The target is a lipocalin-like domain-containing protein from Actinomycetota: MAIPPELLLGRWLHAHEEDTQDEMVFRPAAGKFPPARGRRGLDLKPDGSYAELRPGRDDRPEERAGRWTVEADDWLVVETESGASRRAMRIVAADGDAIVVRKPERE

The starting binder is a nanobody, numbered sequentially along its chain: QVQLVESGGGLVQAGGSLRLSCAASGFTDSILAMGWYRQAPGKEREFVAAILWSNGSTYYADSVKGRFTISRDNAKNTVYLQMNSLKPEDTAVYYCAVVVNPPRSRYRYYRYWGQGTQVTVSS

Computed backbone of the complex, before any changes:
């Protein structure tokens, strides 16, 4: 069964302290995080829109707009605003309190 | 046997209100989320609202924000959708959904659907 989109909605920040060798962990942005130099994240909206959250100069996360879907049961696929590229992140688990993805392989 | 029992649909004038409810039963798995979808004739089923069971976070389609409110009663495994300021465009069959996760498995997810309840908004 495909990962239900309800478990992926919302704003998620990288909790790098919880990463394993092969997995990255994201937690809800509203949660408590240890101090860090800024965190990348994901904003996954119900209408299929997507924003990549990045640290900004004025403490506001910068966003990159795009679209997201779940393909092949467990792949989070994002497409840039231009439509020129698609990236896929394999979701290992999601339960509404965390999203765990496979770390990208080195290019 | 998982059952979802929806109620509260009906015919209402534009600007009116309806409250939908959906009670989930017949499972031993943990609820992860519950929500509402809708489908108008000739259109694909679309997301309306969801609530996460772990923390109560709510999410809404842009078309219903500010007019619809999802809420829950954990003790009754029940989700509600308060629909205010209804418009003819809200006319659809509304479906309840529940997402569950069996114990001891982080990779198995099941989504179950209700039979749907008709909401008709007349001008």
């Amino acid at each position: 069964m495909a990962i239900p989109p309800e478990l992926l909605l919302g704003r998620w920040l990288h909790a790098h302290e919880e990463d394993t060798q092969d997995e990255m962990v994201f937690r809800p942005a509203a949660g408590k995080f240890p101090p860090a130099r800024g965190r990348r994240g994901l904003d996954l909206k119900p209408d299929g829109s997507y924003a990549e959250l990045r640290p900004g100069r004025d403490d506001r996360p910068e966003e990159r707009a795009g679209r997201w879907t779940v393909e092949a049961d467990d792949w989070l696929v994002v497409e840039t605003e231009s439509g020129a590229s698609r990236r896929a992140m394999r979701i290992v688990a999601a339960d509404g309190d965390a999203i765990v993805v496979r770390k990208p392989e080195r290019e | 046997q998982v059952q979802l029992v929806e109620s509260g649909g009906g015919l209402v004038q534009a600007g009116g209100s309806l409250r939908l409810s959906c009670a989930a039963s017949g499972f031993t798995d943990s609820i992860l989320a519950m929500g509402w979808y809708r489908q108008a004739p000739g259109k694909e089923r679309e997301f309306v609202a969801a609530i996460l069971w772990s923390n109560g976070s709510t999410y809404y389609a842009d078309s219903v924000k500010g007019r619809f409110t999802i809420s829950r009663d954990n003790a009754k495994n029940t989700v509600y959708l308060q629909m205010n300021s209804l418009k003819p465009e809200d006319t659809a069959v509304y479906y309840c959904a529940v997402v569950v996760n069996p114990p001891r498995s982080r990779y198995r997810y099941y989504r179950y659907w209700g039979q749907g309840t008709q909401v008709t908004v007349s001008s």

All structures and binding outcomes here come from computation, not from measurement.

## Mutant 1

Problem: The starting nanobody is our reference. What happens when its CDR3 receives R108K?

Solution: The mutation is predicted to be tolerated, and the reference stays as it is. Neither arginine nor lysine keeps a lasting contact with the target, and the positive charge is preserved.

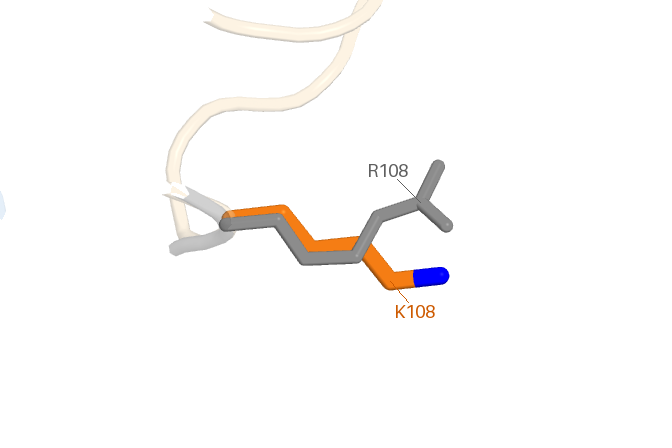
R108K, with no target residue near enough to draw; close-ups show old side chains in gray, new ones in orange and target residues in blue. These views use one predicted model apiece and draw its polar contacts as dashes; a bond that most other predictions lack is treated as absent in the text.

## Mutant 2

Problem: How does the binder fare with S54E/R106V/Y110F, spread over CDR2 and CDR3?

Solution: It is far less likely to bind, by the model, and cannot be placed reliably on the target. In the reference, binder R106 forms a salt bridge with target E23 and rests against A93. Binder S54 only grazes target G96 and D97, as binder Y110 does target M1. Valine cannot keep the salt bridge, and glutamate may be repelled by target D97. Either could explain the loss.

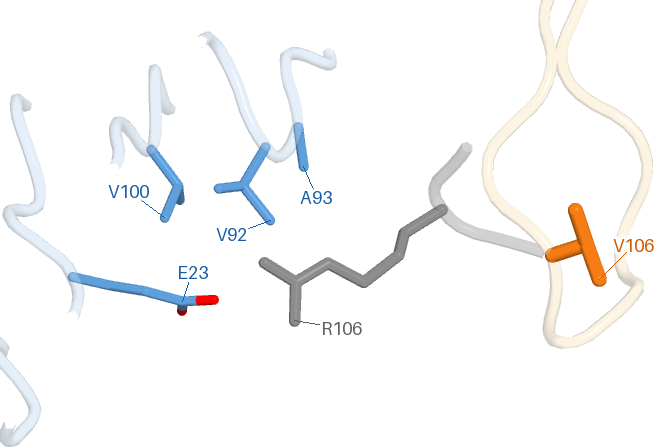
R106V, laid onto the reference pose, with target E23, V92, A93 and V100.

## Mutant 3

Problem: What do you expect from S54H/Y59F/R108K, two mutations in CDR2 and one in CDR3?

Solution: The combination is predicted to be advantageous and becomes the reference. Binder H54 packs against target D97, which serine only brushes. Binder F59 gives up tyrosine's hydrogen bond to the backbone of target L9 but keeps its ring against L9 and G10. Binder K108 stays out of contact, while binder L32 gains target D95. Closer packing may be the benefit, though neither CDR2 mutation is tested alone.

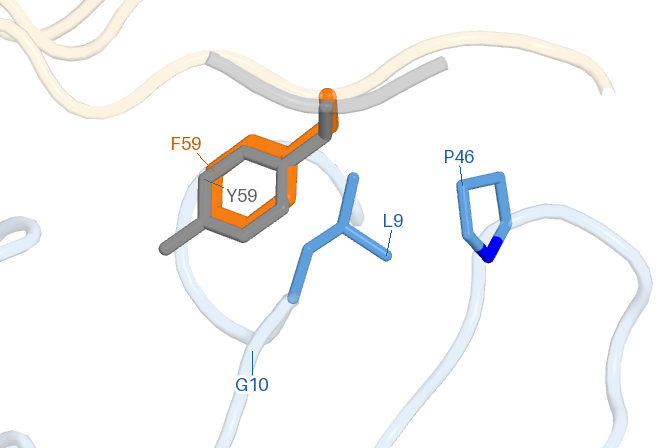
Y59F with target L9, G10 and P46.

## Mutant 4

Problem: What does a larger ring do in CDR2, as in F59W?

Solution: It is predicted to be severely damaging, and no dependable complex emerges. Binder F59 lies against target L9 and G10. Because glycine has no side chain, the ring probably sits close to the target backbone, where tryptophan's fused rings may not fit.

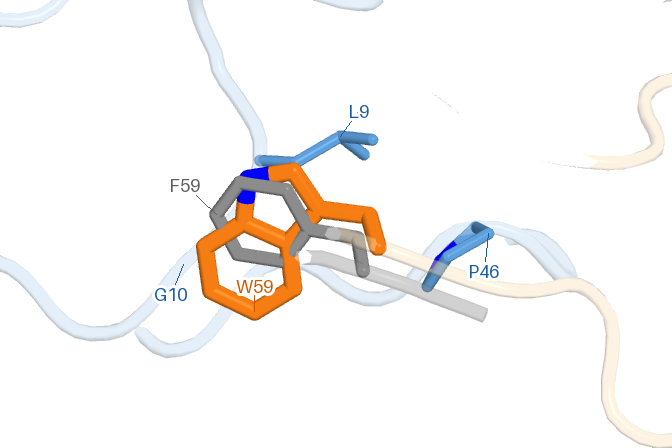
F59W with target L9, G10 and P46.

## Mutant 5

Problem: Suppose CDR2 gains an acid and CDR3 exchanges two tyrosines. What follows from A50E/Y107G/Y109Q?

Solution: By the model, this mutant is much less likely to bind, and its position is uncertain. Binder Y109 normally packs against target I3, P4, L7 and A94 and hydrogen-bonds to the A94 backbone, while binder Y107 skims target V92. Both rings disappear. Meanwhile, an acid replaces binder A50 beside the acidic target E6. Lost packing and repulsion are both plausible causes.

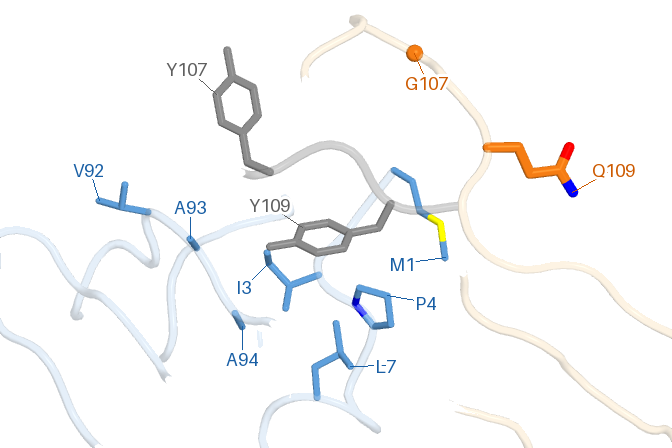
Y109Q and Y107G, laid onto the reference pose, with target residues including I3, P4, L7, V92 and A94.

## Mutant 6

Problem: Can methionine stand in for a CDR3 tyrosine, through Y109M?

Solution: The exchange is predicted to be damaging. Binder M109 still meets target P4, L7 and A94, but loses I3 and the hydrogen bond to the A94 backbone. The salt bridge from binder R106 to target E23 also goes. New packing of binder Y107 on target A93 and binder Y110 on target M1 does not compensate. The site seems to need tyrosine's shape and hydrogen bonding as well as hydrophobicity.

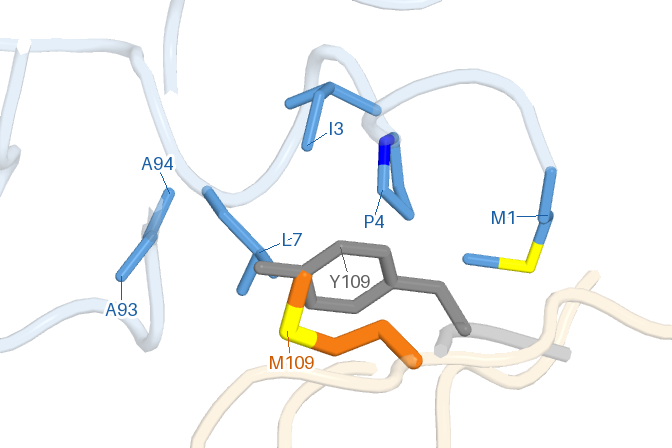
Y109M with target residues including I3, P4, L7 and A94.

## Mutant 7

Problem: Near the end of CDR3, what is the effect of R111P?

Solution: The nanobody becomes far less likely to bind, by the model, with no trustworthy placement. Binder R111 forms a salt bridge with target E6 and leans on M1. Proline removes the charge and also constrains the backbone, so this mutant alone cannot tell us which matters.

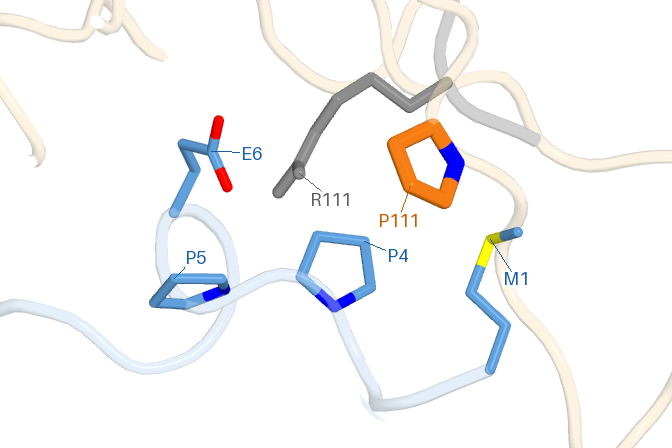
R111P with target M1, P4, P5 and E6.

## Mutant 8

Problem: How does a long, flexible side chain compare at the same position, in R111M?

Solution: This too is predicted to be severely damaging, leaving the complex unresolved. Methionine offers much of arginine's reach without proline's constraint, but cannot pair with the charge of target E6. That points to the salt bridge as the important loss.

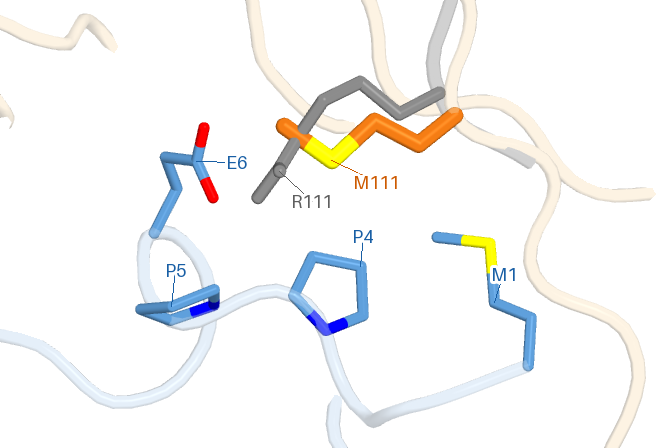
R111M with target M1, P4, P5 and E6.

## Mutant 9

Problem: What happens when A50K puts a positive charge at the start of CDR2?

Solution: The mutant is much less likely to bind, by the model, and finds no convincing fit. Binder A50 packs against target E6, so lysine might look like a natural partner. However, binder Y37 and R111 already engage that glutamate, and there may be room for little more than alanine's methyl group.

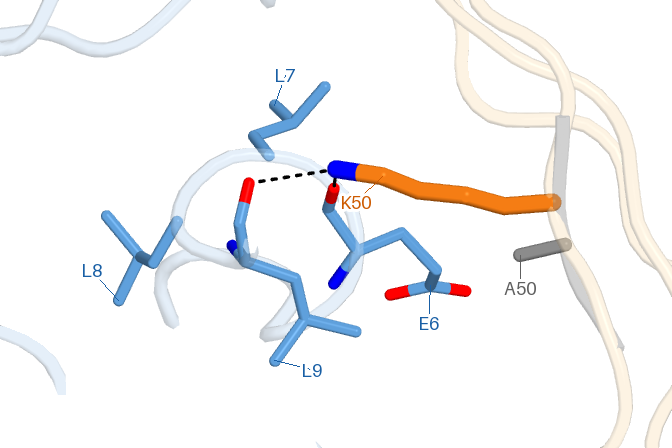
A50K with target E6, L7, L8 and L9.

## Mutant 10

Problem: How would you judge L32I/R106K/R111Y, in CDR1 and CDR3?

Solution: The set is predicted to be highly damaging, and its contacts cannot be assigned. In the reference, binder L32 touches target L7 and D95, binder R106 pairs with target E23, and binder R111 with target E6. The first two mutations preserve chemical character, whereas tyrosine removes a charge. R111Y is therefore the leading suspect, although it is not isolated.

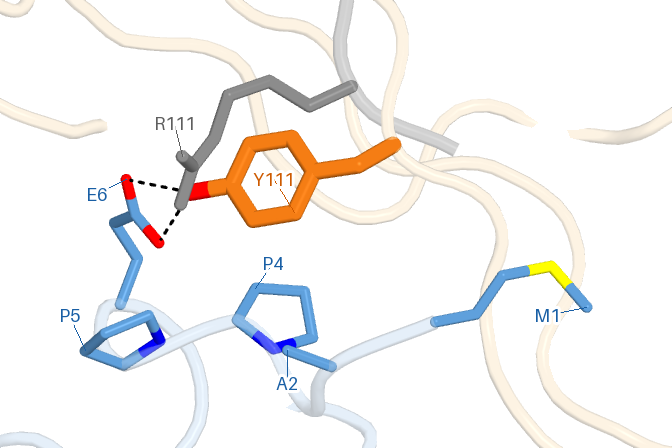
R111Y with target M1, A2, P4, P5 and E6.

## Mutant 11

Problem: What does the CDR3 mutation Y110F do on its own?

Solution: It is predicted to be tolerated, but is not carried forward. Either ring makes only glancing contact with target M1, so the hydroxyl appears dispensable. This suggests that mutant 2 suffers mainly from S54E, R106V or both.

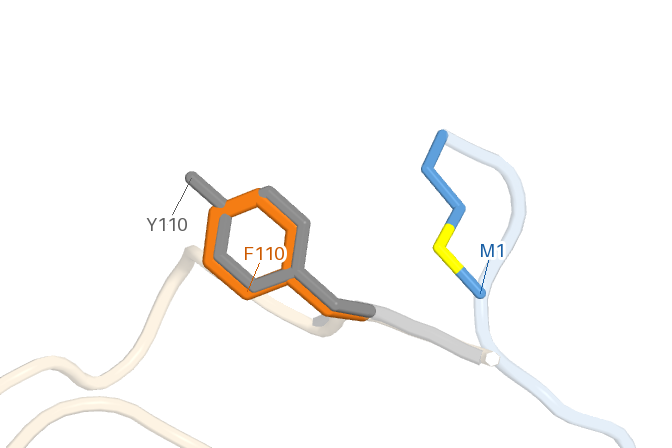
Y110F with target M1.

## Mutant 12

Problem: S57N/F59Y/R111T restores a CDR2 tyrosine and introduces small polar residues in CDR2 and CDR3. What results?

Solution: By the model, the nanobody is far less likely to bind and has no settled orientation. Binder S57 has no regular partner, and tyrosine at 59 already fits against target L9 and G10 in the starting design. The likeliest cause is threonine at 111, which is short and cannot form the salt bridge to target E6.

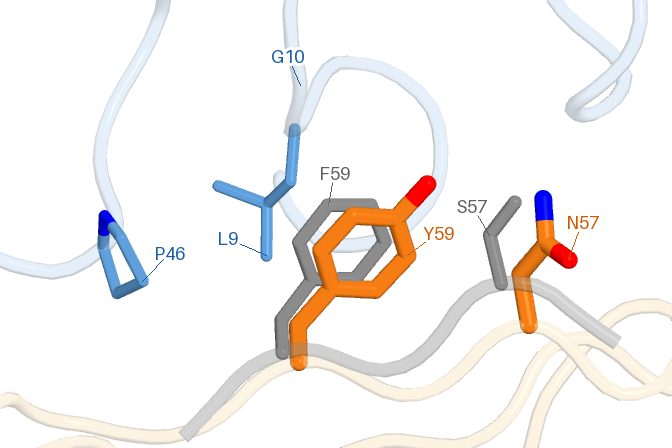
F59Y and S57N with target L9, G10 and P46.

## Mutant 13

Problem: Can a broad aromatic surface replace a CDR3 arginine, as in R111W?

Solution: The mutation is predicted to be severely damaging, and no credible arrangement is found. Tryptophan could in principle cover target M1, but it offers no positive charge to E6. Every replacement tried at binder position 111 lacks that charge, and all those mutants fare badly regardless of side-chain size.

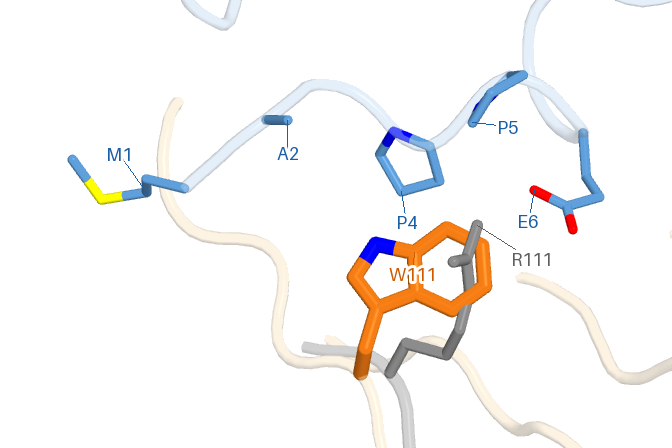
R111W with target M1, A2, P4, P5 and E6.

## Mutant 14

Problem: What if a CDR2 leucine becomes charged, through L52K?

Solution: This mutant is more likely to bind, by the model, and becomes the reference. Binder L52 simply packs against target G96. Lysine keeps that packing and adds hydrogen bonds to the backbone of target L9 and G96. Its carbon chain plausibly does leucine's job while its amino group reaches carbonyl oxygens. Binder V99, Y107 and Y110 also gain packing against target E6, A93 and M1, respectively.

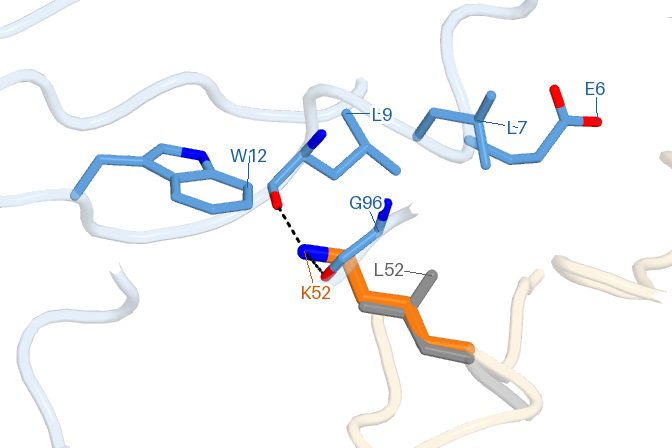
L52K with target E6, L7, L9, W12 and G96.

## Mutant 15

Problem: M34E/R104S/S105R adds an acid to CDR1 and shifts an arginine along CDR3. How does the binder respond?

Solution: The combination is predicted to be damaging. None of these positions holds the target before or after, yet binder V99 loses target E6 and binder Y110 loses target M1. The effect seems indirect. Residue 34 usually points into a nanobody's core, where a charge could disturb the loops, but that mutation is not tested separately.

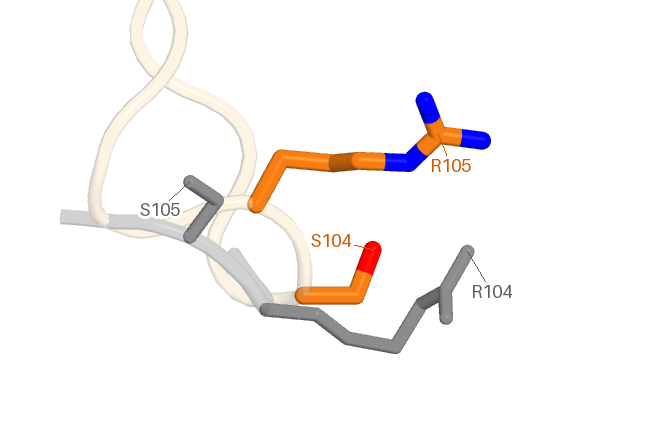
S105R and R104S, with no target residue near enough to draw.

## Mutant 16

Problem: What comes of exchanging a CDR3 proline for arginine, P103R?

Solution: The mutation is predicted to be advantageous and joins the reference. Neither residue contacts the target consistently. Binder R106 picks up packing against target A93 as binder Y107 loses it, and binder Y110 comes off target M1. These small shifts do not explain the gain; altered loop flexibility or charge might.

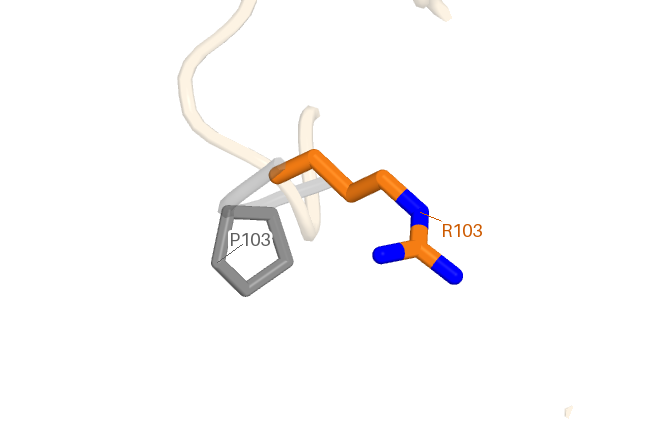
P103R, with no target residue near enough to draw.

## Mutant 17

Problem: Where does W53T/S105R/Y107H, across CDR2 and CDR3, leave the binder?

Solution: It is less likely to bind, by the model. Binder H107 keeps tyrosine's packing against target V92 and adds hydrogen bonds to the backbone of I91 and V92, while binder R106 also reaches target V92. Binder positions 53 and 105 have no stable partner in either design. The added contacts do not account for the decline.

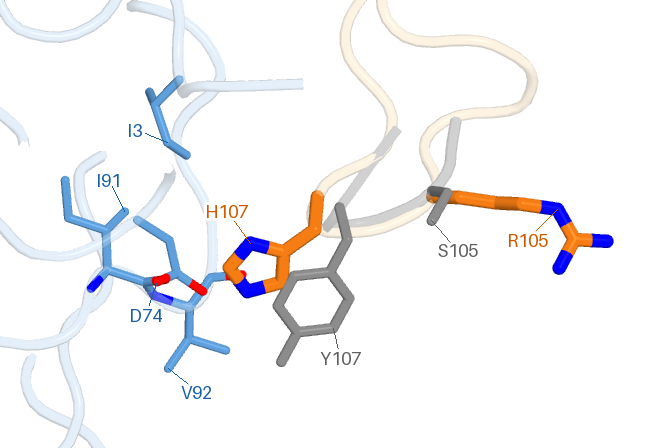
Y107H and S105R with target I3, D74, I91 and V92.

## Mutant 18

Problem: What happens with different CDR3 companions, in W53T/R104S/Y110E?

Solution: This set is also predicted to be damaging. Binder positions 53 and 104 remain out of contact. Binder E110 brushes target M1, where the reference tyrosine has no persistent contact, and binder H54 regains packing against target D97. Again the contacts offer little explanation, but this mutant and the previous one share W53T.

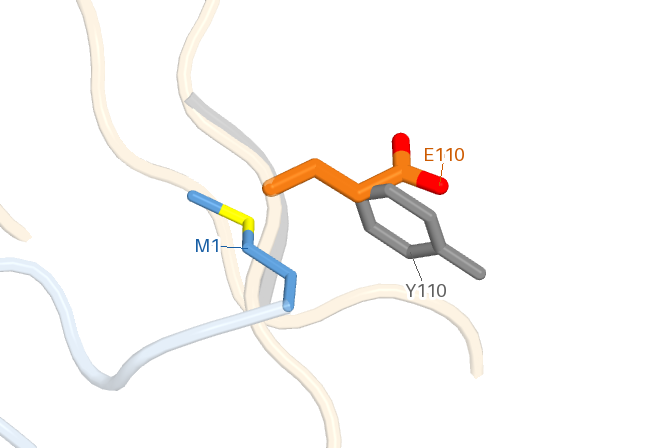
Y110E with target M1.

## Mutant 19

Problem: What does W53T, in CDR2, do alone?

Solution: By the model, it makes the nanobody less likely to bind, so the reference stands. Neither tryptophan nor threonine steadily touches the target. The large ring may instead support the loop that presents binder K52. This mutation could therefore account for the decline of mutants 17 and 18, leaving the value of their other mutations open.

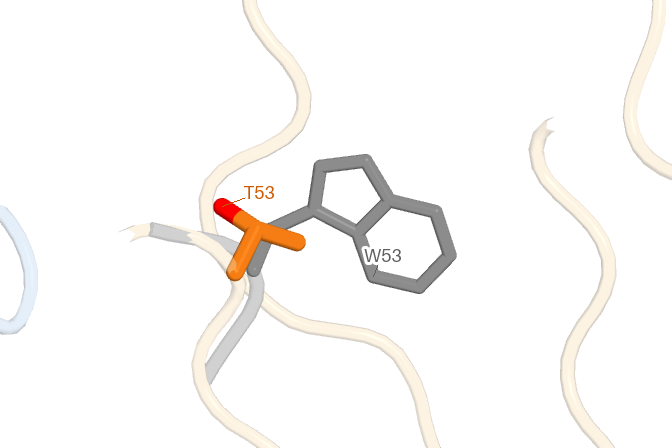
W53T, with no target residue near enough to draw.

## What the predictions favor

The best design overall is mutant 16, which carries L52K/S54H/Y59F/P103R/R108K relative to the start: QVQLVESGGGLVQAGGSLRLSCAASGFTDSILAMGWYRQAPGKEREFVAAIKWHNGSTFYADSVKGRFTISRDNAKNTVYLQMNSLKPEDTAVYYCAVVVNPRRSRYKYYRYWGQGTQVTVSS

By the model, it is far more likely to bind than the starting nanobody, although its interface is predicted with only moderate confidence.

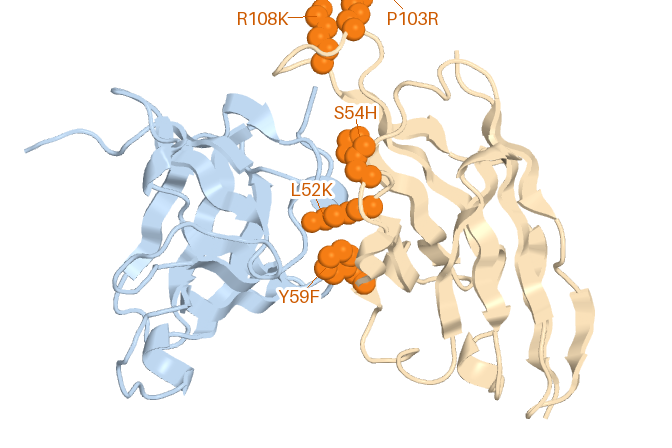
The final complex, with the target in pale blue, the binder in pale orange and side chains that differ from the start as orange spheres.

The predictions favor a binder that grips the target's short N-terminal helix and the nearby stretch from V92 to G96. Target E6 appears central, taking a salt bridge from binder R111, a hydrogen bond from binder Y37 and packing from binder V99. Tyrosine suits binder position 109, where it covers target I3, P4 and L7 and bonds to the A94 backbone.

Around this center, the binder does best with lysine at 52 to reach the target backbone and a single aromatic ring at 59 against target L9 and G10. It also keeps R106 opposite target E23, while its L32, F47 and Y107 supply hydrophobic packing.

The predictions argue against uncharged residues at binder position 111, long charged ones at 50, tryptophan at 59 and removing the tyrosine at 109. They also favor keeping W53 and R103 in the binder, even though neither makes a lasting contact with the target.